# Designing a nanobody against a T9SS type A sorting domain

The target is a T9SS type A sorting domain-containing protein from Bacteroidales.

Target sequence: MKHILLTSALSLIALLSSASTTGVPESGWESVKSDVQDTRMVVKEPEIEIRTAPLLIVVSTSQQVRIKIFSILGRLVSDATLQPGTSRLSLDSHGVYIVKAGTLTCKVAI

Starting nanobody, numbered sequentially rather than by an antibody scheme: QVQLVESGGGLVQPGRSLRLSCAASGYIDDDDRLAWYRQAPGKQRELVASIISGLPPEYADSVKGRFTISRDNGKNTVYLQMNSLKPEDTAVYYCNVYGDRYWGQGTQVTVSS

The predicted pose of the binder on its target:
Amino acid sequence: MKHILLTSALSLIALLSSASTTGVPESGWESVKSDVQDTRMVVKEPEIEIRTAPLLIVVSTSQQVRIKIFSILGRLVSDATLQPGTSRLSLDSHGVYIVKAGTLTCKVAI
Amino acid sequence: QVQLVESGGGLVQPGRSLRLSCAASGYIDDDDRLAWYRQAPGKQRELVASIISGLPPEYADSVKGRFTISRDNGKNTVYLQMNSLKPEDTAVYYCNVYGDRYWGQGTQVTVSS
Repeated sequence: MKHILLTSALSLIALLSSASTTGVPESGWESVKSDVQDTRMVVKEPEIEIRTAPLLIVVSTSQQVRIKIFSILGRLVSDATLQPGTSRLSLDSHGVYIVKAGTLTCKVAI
Repeated sequence: QVQLVESGGGLVQPGRSLRLSCAASGYIDDDDRLAWYRQAPGKQRELVASIISGLPPEYADSVKGRFTISRDNGKNTVYLQMNSLKPEDTAVYYCNVYGDRYWGQGTQVTVSS
């Protein structure tokens, strides 16, 4: 329950136990209940919206969706399954990333 | 776990062509990013080409128009067609998944007059 668990234990296994990519750090996606302000719309589809802001990717989806994010140099940055709702991910470097969301693929600048 | 095996390298004269293949064993998702890198002696490994479904392939400026990356999803194989080879293309070529996670052993390409 306390901050000690946030630094080590929760990022190891919790959500990514089903795939061989368990070496990817725990995703860091956070569910959001309110609007995320000052974002730029990148994708607007009936079932999924992707928005960005500096160092930030925001995904709103009506269905469960698997998200993969690659850096432009090919490093796998995130591989997570998002639940319906709005989720956000903070990134540590500005740049162009490739986002795979279900069958959708796009580049985003953050 | 994925194992990658490159093949198709060799010694060729400038202006000739080679086709490299990378066979993957294990599971590679259709939506994973696949790439070819190369490393010349004394230089850093550099990206040559990458492919991911849903976007056009990308190429290093030095190979645009000469090299073509493609993927055969049915055989879990990635190819690099290298046309109009130049001595500057001499390097060990590696295929890669996930940037720094899965690499093959490399295949030597030597372009010499």

Every structure and every change in binding described here is a computational prediction, unconfirmed by measurement.

## 1. L55F

Q: The binder's L55, in CDR2, rests against target strand residues I98, T105 and K107. Is binding predicted to be lost with L55F?

A: No, it's preserved. F55 keeps those neighbours and also reaches the target's C106. The site seems to accommodate a larger hydrophobic side chain without rewarding it, so the starting design remains the baseline.

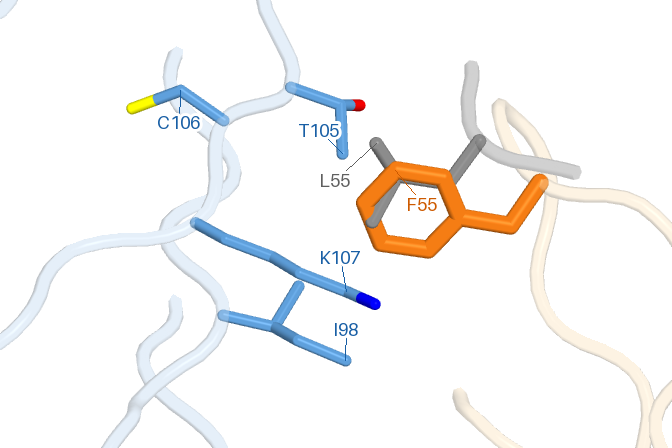
L55F beside target I98, T105, C106 and K107, with the old side chain gray, the new one orange and the target's residues blue. Only one of the repeated predictions is pictured each time, with dashes for its possible hydrogen bonds; a bond that most other predictions lack is treated as absent in the text.

## 2. G99Q

Q: G99, in the binder's CDR3, forms a backbone-to-backbone hydrogen bond with target G74. Assuming the G99Q candidate were built, would it be expected to beat the baseline?

A: Most likely, yes. The hydrogen bond survives, Q99 lies against target L73 and G74, and the binder's D100 now meets target R75. Glutamine probably helps by covering loop surface that glycine cannot reach. G99Q joins the baseline.

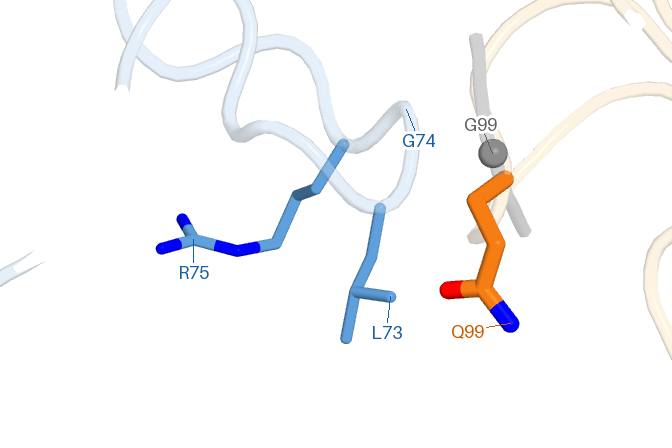
G99Q with target L73, G74 and R75.

## 3. D32V

Q: The binder's D32, in CDR1, forms a salt bridge with target K68. Will the target be bound less tightly in the model after D32V?

A: Yes, less tightly, and the candidate has no reliable docked position. Valine cannot pair with lysine and may be too short to make a useful contact instead. The baseline keeps D32.

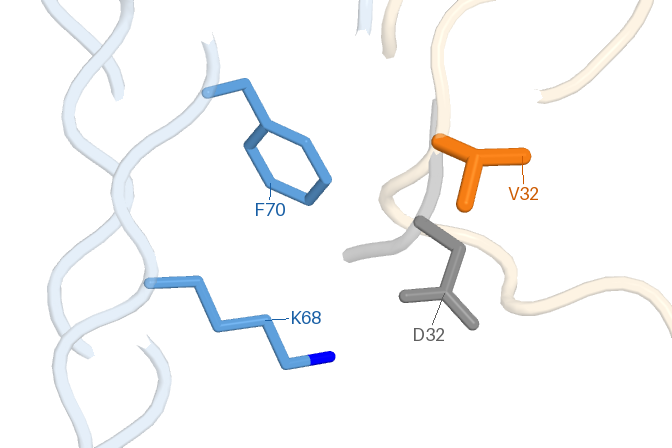
D32V with target K68 and F70.

## 4. D31V

Q: Next door in CDR1, D31 now lies against target K100 and forms a salt bridge with it. Is predicted binding impaired by D31V?

A: Yes, impaired. The model cannot place this candidate with confidence. A plausible cause is that the target's lysine is left facing a nonpolar group in place of an opposite charge. D31 stays.

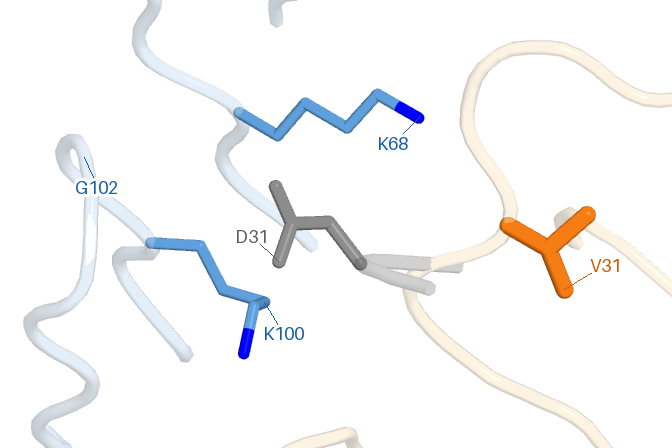
D31V, laid onto the baseline's pose, with target K68, K100 and G102.

## 5. R33H

Q: The binder's R33, also in CDR1, touches target F70 and G74. Is binding expected to be lost with R33H?

A: No, it's gained. H33 keeps both contacts. Binder I52 picks up target I98, and binder Q99 picks up target R75 while losing its backbone hydrogen bond to G74. A compact, mostly uncharged ring may suit this spot better than a long cation, given the target's many nearby positive charges. The baseline becomes R33H/G99Q.

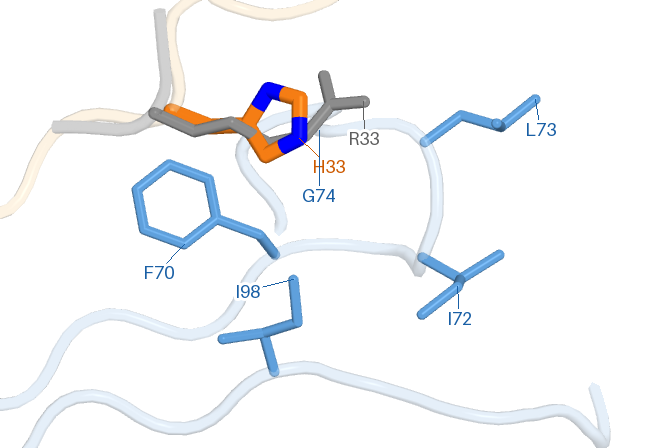
R33H with target F70, I72, L73, G74 and I98.

## 6. I52G

Q: I52, in the binder's CDR2, sits against target F70, I98 and K100. Would an I52G candidate be expected to outdo the baseline?

A: Probably not; it would fall far short. No dependable binding arrangement emerges. Removing the side chain presumably leaves a gap over a hydrophobic patch and may loosen the CDR2 backbone too. I52 is retained.

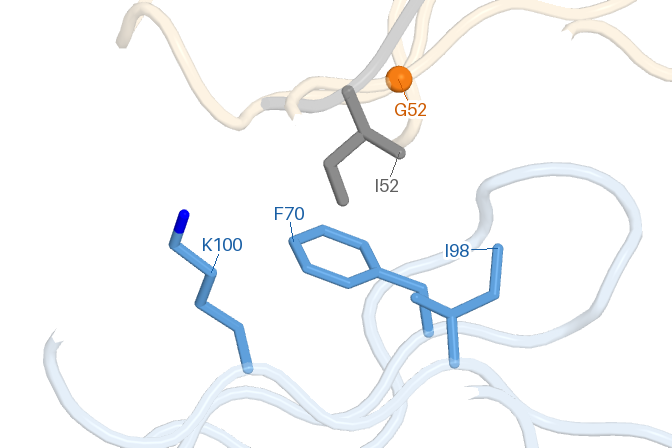
I52G with target F70, I98 and K100.

## 7. I52D

Q: The same isoleucine touches a lysine, target K100, as well as F70 and I98. Will the target be held less tightly, by prediction, after I52D?

A: Yes, far less tightly, and the docking is uncertain. Aspartate could in principle pair with the lysine, but burying a charge against phenylalanine and isoleucine probably costs more than that would return. The baseline is unchanged.

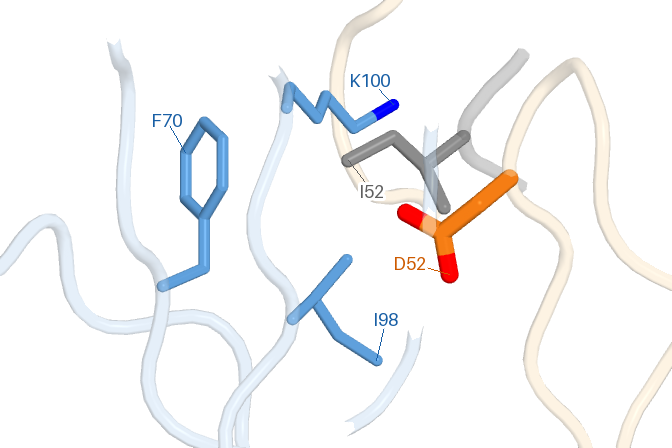
I52D with target F70, I98 and K100.

## 8. E58D

Q: The binder's E58, in CDR2, makes a salt bridge with target K107. Is modelled binding impaired by E58D?

A: No, it's preserved, even though the shorter D58 makes no lasting contact with the target. This bridge appears to contribute little, as is common for ion pairs exposed to water. With nothing gained, the baseline keeps E58.

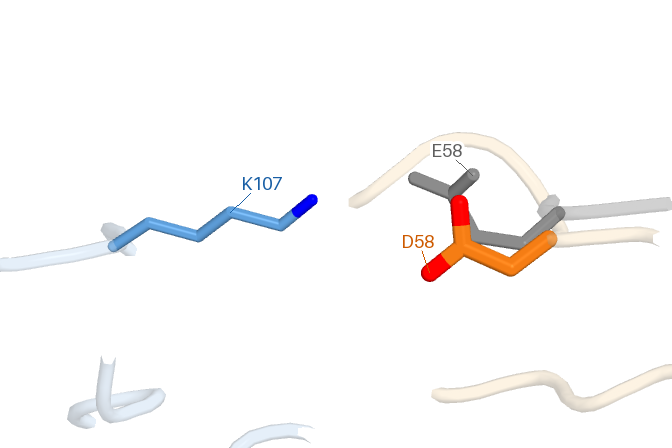
E58D with target K107.

## 9. D100R

Q: In CDR3, the binder's D100 lies against target R75. Is binding predicted to be lost with D100R?

A: Yes, it declines steeply, and the model finds no convincing complex. The substitution puts one arginine beside another, so repulsion is a likely cause, perhaps with added crowding. Charge can evidently matter where no salt bridge is modelled. D100 stays.

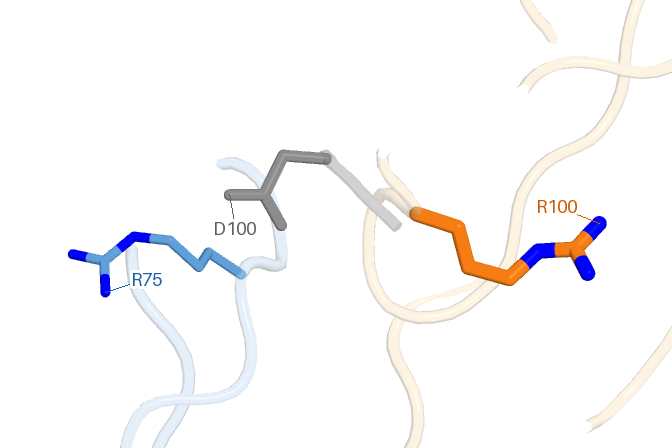
D100R, laid onto the baseline's pose, with target R75.

## 10. Y98I

Q: The binder's Y98, in CDR3, contacts target F70 and L76. Assuming Y98I were built, would it be expected to bind better than the baseline?

A: Probably not; it would fall well behind. Its placement on the target is unreliable. Isoleucine is hydrophobic like those partners, but it branches right beside the backbone, and that shape may fit poorly here. The baseline keeps Y98.

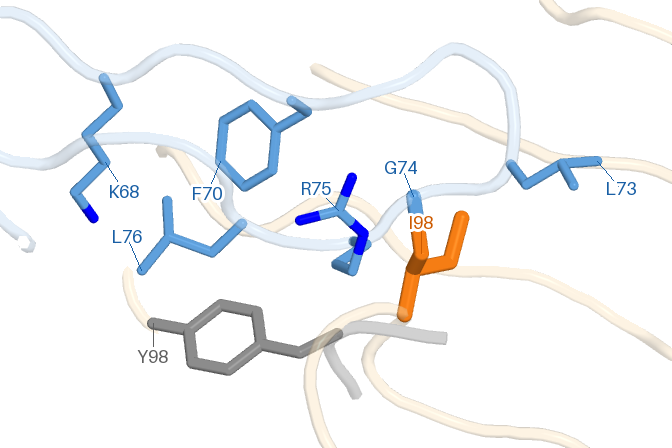
Y98I with target K68, F70, L73, G74, R75 and L76.

## 11. I52L

Q: Back in CDR2, the binder's I52 still covers target F70, I98 and K100. Will the modelled hold on the target be looser after I52L?

A: No, about equally tight. L52 touches the same residues, and binder Y98 gains a hydrogen bond to target K68. Set beside glycine and aspartate, leucine suggests that this site needs nonpolar bulk and allows some freedom of shape. The tie leaves I52 in place.

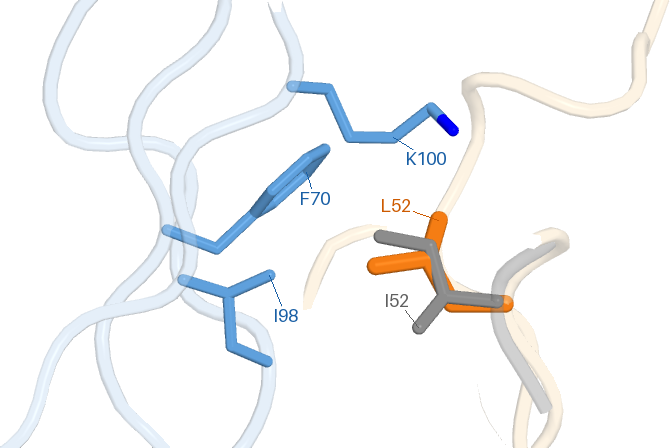
I52L with target F70, I98 and K100.

## 12. Y98L

Q: In the baseline, binder Y98 continues to lean on target F70 and L76. Is predicted binding impaired by Y98L?

A: Not at all; it's enhanced. L98 keeps F70 and gives up L76, while binder H33 gains target L73. Leucine is smaller than tyrosine and branches farther out than isoleucine, which may let the neighbouring residues settle closer to the target loop. The baseline becomes R33H/Y98L/G99Q.

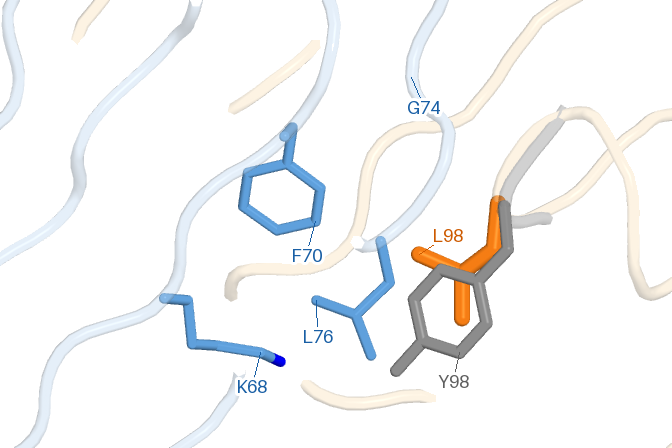
Y98L with target K68, F70, G74 and L76.

## 13. D31L

Q: The binder's D31 still touches target K100 and pairs with its charge. Is binding expected to be lost with D31L?

A: Yes, it declines sharply, and no trustworthy docked structure results. Leucine offers more reach than valine, yet neither substitutes for aspartate. The simplest inference is that the negative charge matters here. D31 is kept.

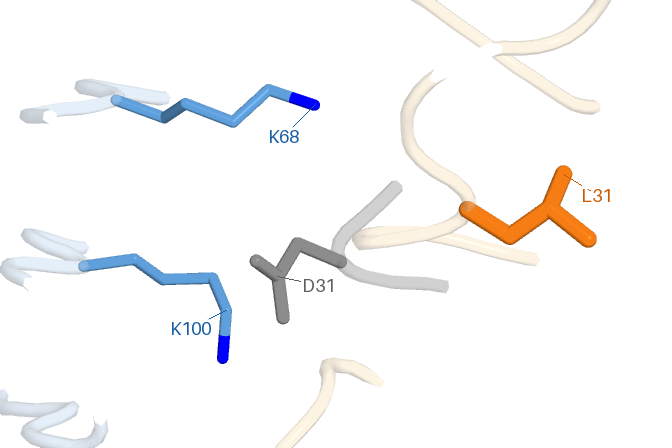
D31L, laid onto the baseline's pose, with target K68 and K100.

## 14. Q99E

Q: The binder's Q99 lies along target L73, G74 and R75. Would a Q99E candidate be expected to beat the baseline?

A: Probably not; they'd be even. E99 keeps the same contacts and forms no salt bridge with R75. Glutamate and glutamine are nearly identical in shape, so covering the loop seems to count for more than charge. Q99 remains.

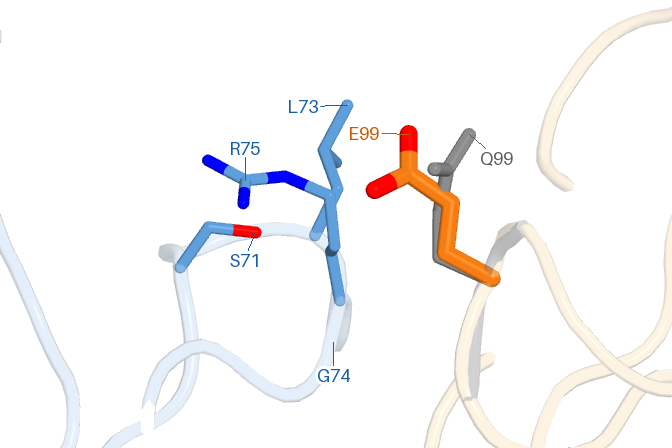
Q99E with target S71, L73, G74 and R75.

## 15. L98F

Q: The binder's L98 has target F70 as its partner. Will the target be bound less tightly in the model after L98F?

A: Yes, much less tightly. F98 touches F70 and recovers target L76, but binder H33 loses target L73, reversing the exchange seen with Y98L. An aromatic ring here may hinder the fit of its neighbours, though these contacts alone don't explain so large a drop. L98 stays.

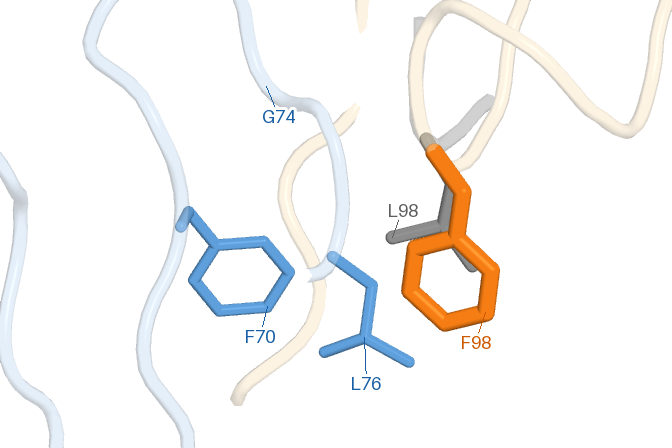
L98F with target F70, G74 and L76.

## 16. H33L

Q: In CDR1, the binder's H33 now meets target F70, L73 and G74. Is predicted binding impaired by H33L?

A: Yes, severely. L33 retains F70 and G74 but misses L73. With both arginine and leucine faring worse, histidine's flat, polar ring may provide a fit that neither length nor hydrophobicity supplies. The baseline keeps H33.

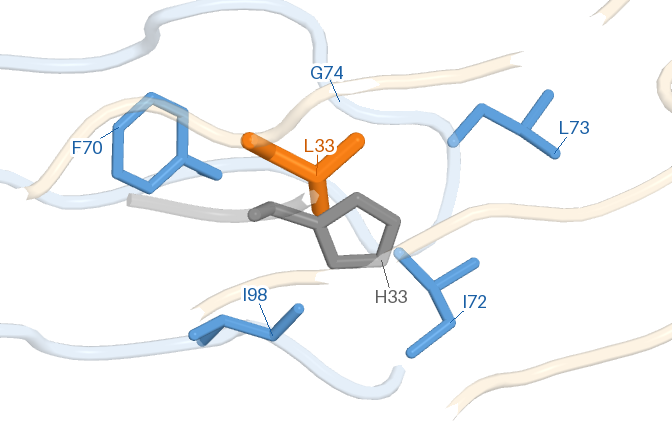
H33L with target F70, I72, L73, G74 and I98.

## 17. D32Y

Q: The binder's D32 still forms its salt bridge with target K68. Is binding predicted to be lost with D32Y?

A: No, it's preserved. Y32 lies against target F70, and binder D31 takes up a salt bridge with K68. Binder Q99 regains its backbone hydrogen bond to target G74, while H33 loses target F70 and binder S53 loses its backbone bond to target T105. These changes seem to cancel, with tyrosine supplying an alternative contact that valine presumably could not. D32 remains in the baseline.

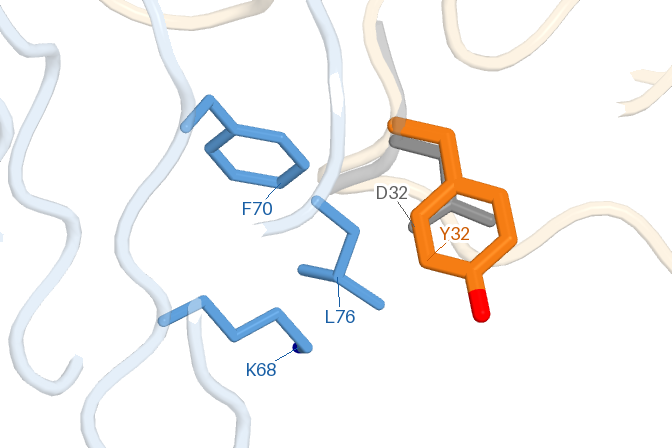
D32Y with target K68, F70 and L76.

## 18. I52T

Q: The binder's I52 rests on target F70, I98 and K100. Assuming I52T were built, would it be expected to surpass the baseline?

A: Probably not; it would fall far short. The nanobody shifts on the target, and T52 loses F70 and only grazes I98 and K100. Binder Q99 recovers its backbone hydrogen bond to target G74, but H33 loses target L73. Threonine branches like isoleucine yet is smaller and polar, again suggesting a need for hydrophobic bulk. I52 stays.

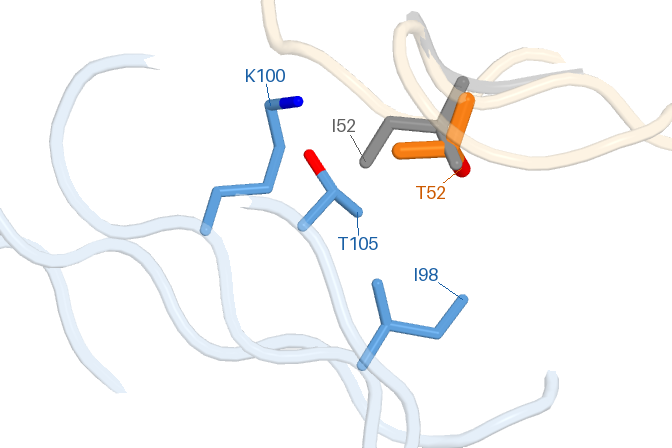
I52T, with the baseline binder laid onto the new pose, beside target I98, K100 and T105.

## What this target wants from a binder

The best design overall is R33H/Y98L/G99Q. It is predicted to bind far better than the starting nanobody, and its interface is modelled with confidence.

Final sequence: QVQLVESGGGLVQPGRSLRLSCAASGYIDDDDHLAWYRQAPGKQRELVASIISGLPPEYADSVKGRFTISRDNGKNTVYLQMNSLKPEDTAVYYCNVLQDRYWGQGTQVTVSS

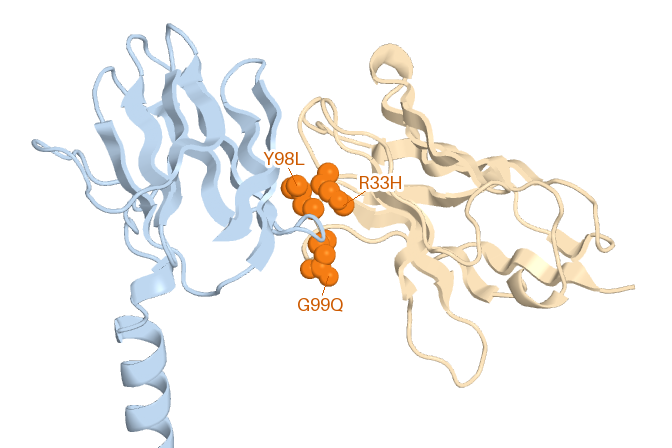
The final complex, with the target pale blue, the binder pale orange and the side chains that differ from the start as orange spheres.

The predictions favor a closely fitted core around target F70. Binder position 52 needs a substantial aliphatic side chain, isoleucine or leucine, to cover target F70, I98 and K100. Position 98 does best with leucine and position 33 with histidine, a pairing that lets H33 reach target L73. At position 99, glutamine or glutamate covers the target loop from L73 to R75.

Around that core, they favor acidic residues facing the target's positive charges, especially binder D31 at target K100 and binder D100 near target R75. Binder D29 pairs with target R66 and K68, and S53 hydrogen-bonds to target K100 and T105, but neither position was varied. There is more latitude at 32 (aspartate or tyrosine), 55 (leucine or phenylalanine) and 58 (either acid).

They disfavor small or polar residues at binder position 52, valine or leucine at 31, valine at 32, leucine or arginine at 33, isoleucine or an aromatic ring at 98, and arginine at 100. An extra contact is no guarantee of better predicted binding, so each substitution is best judged together with what its neighbours gain and lose.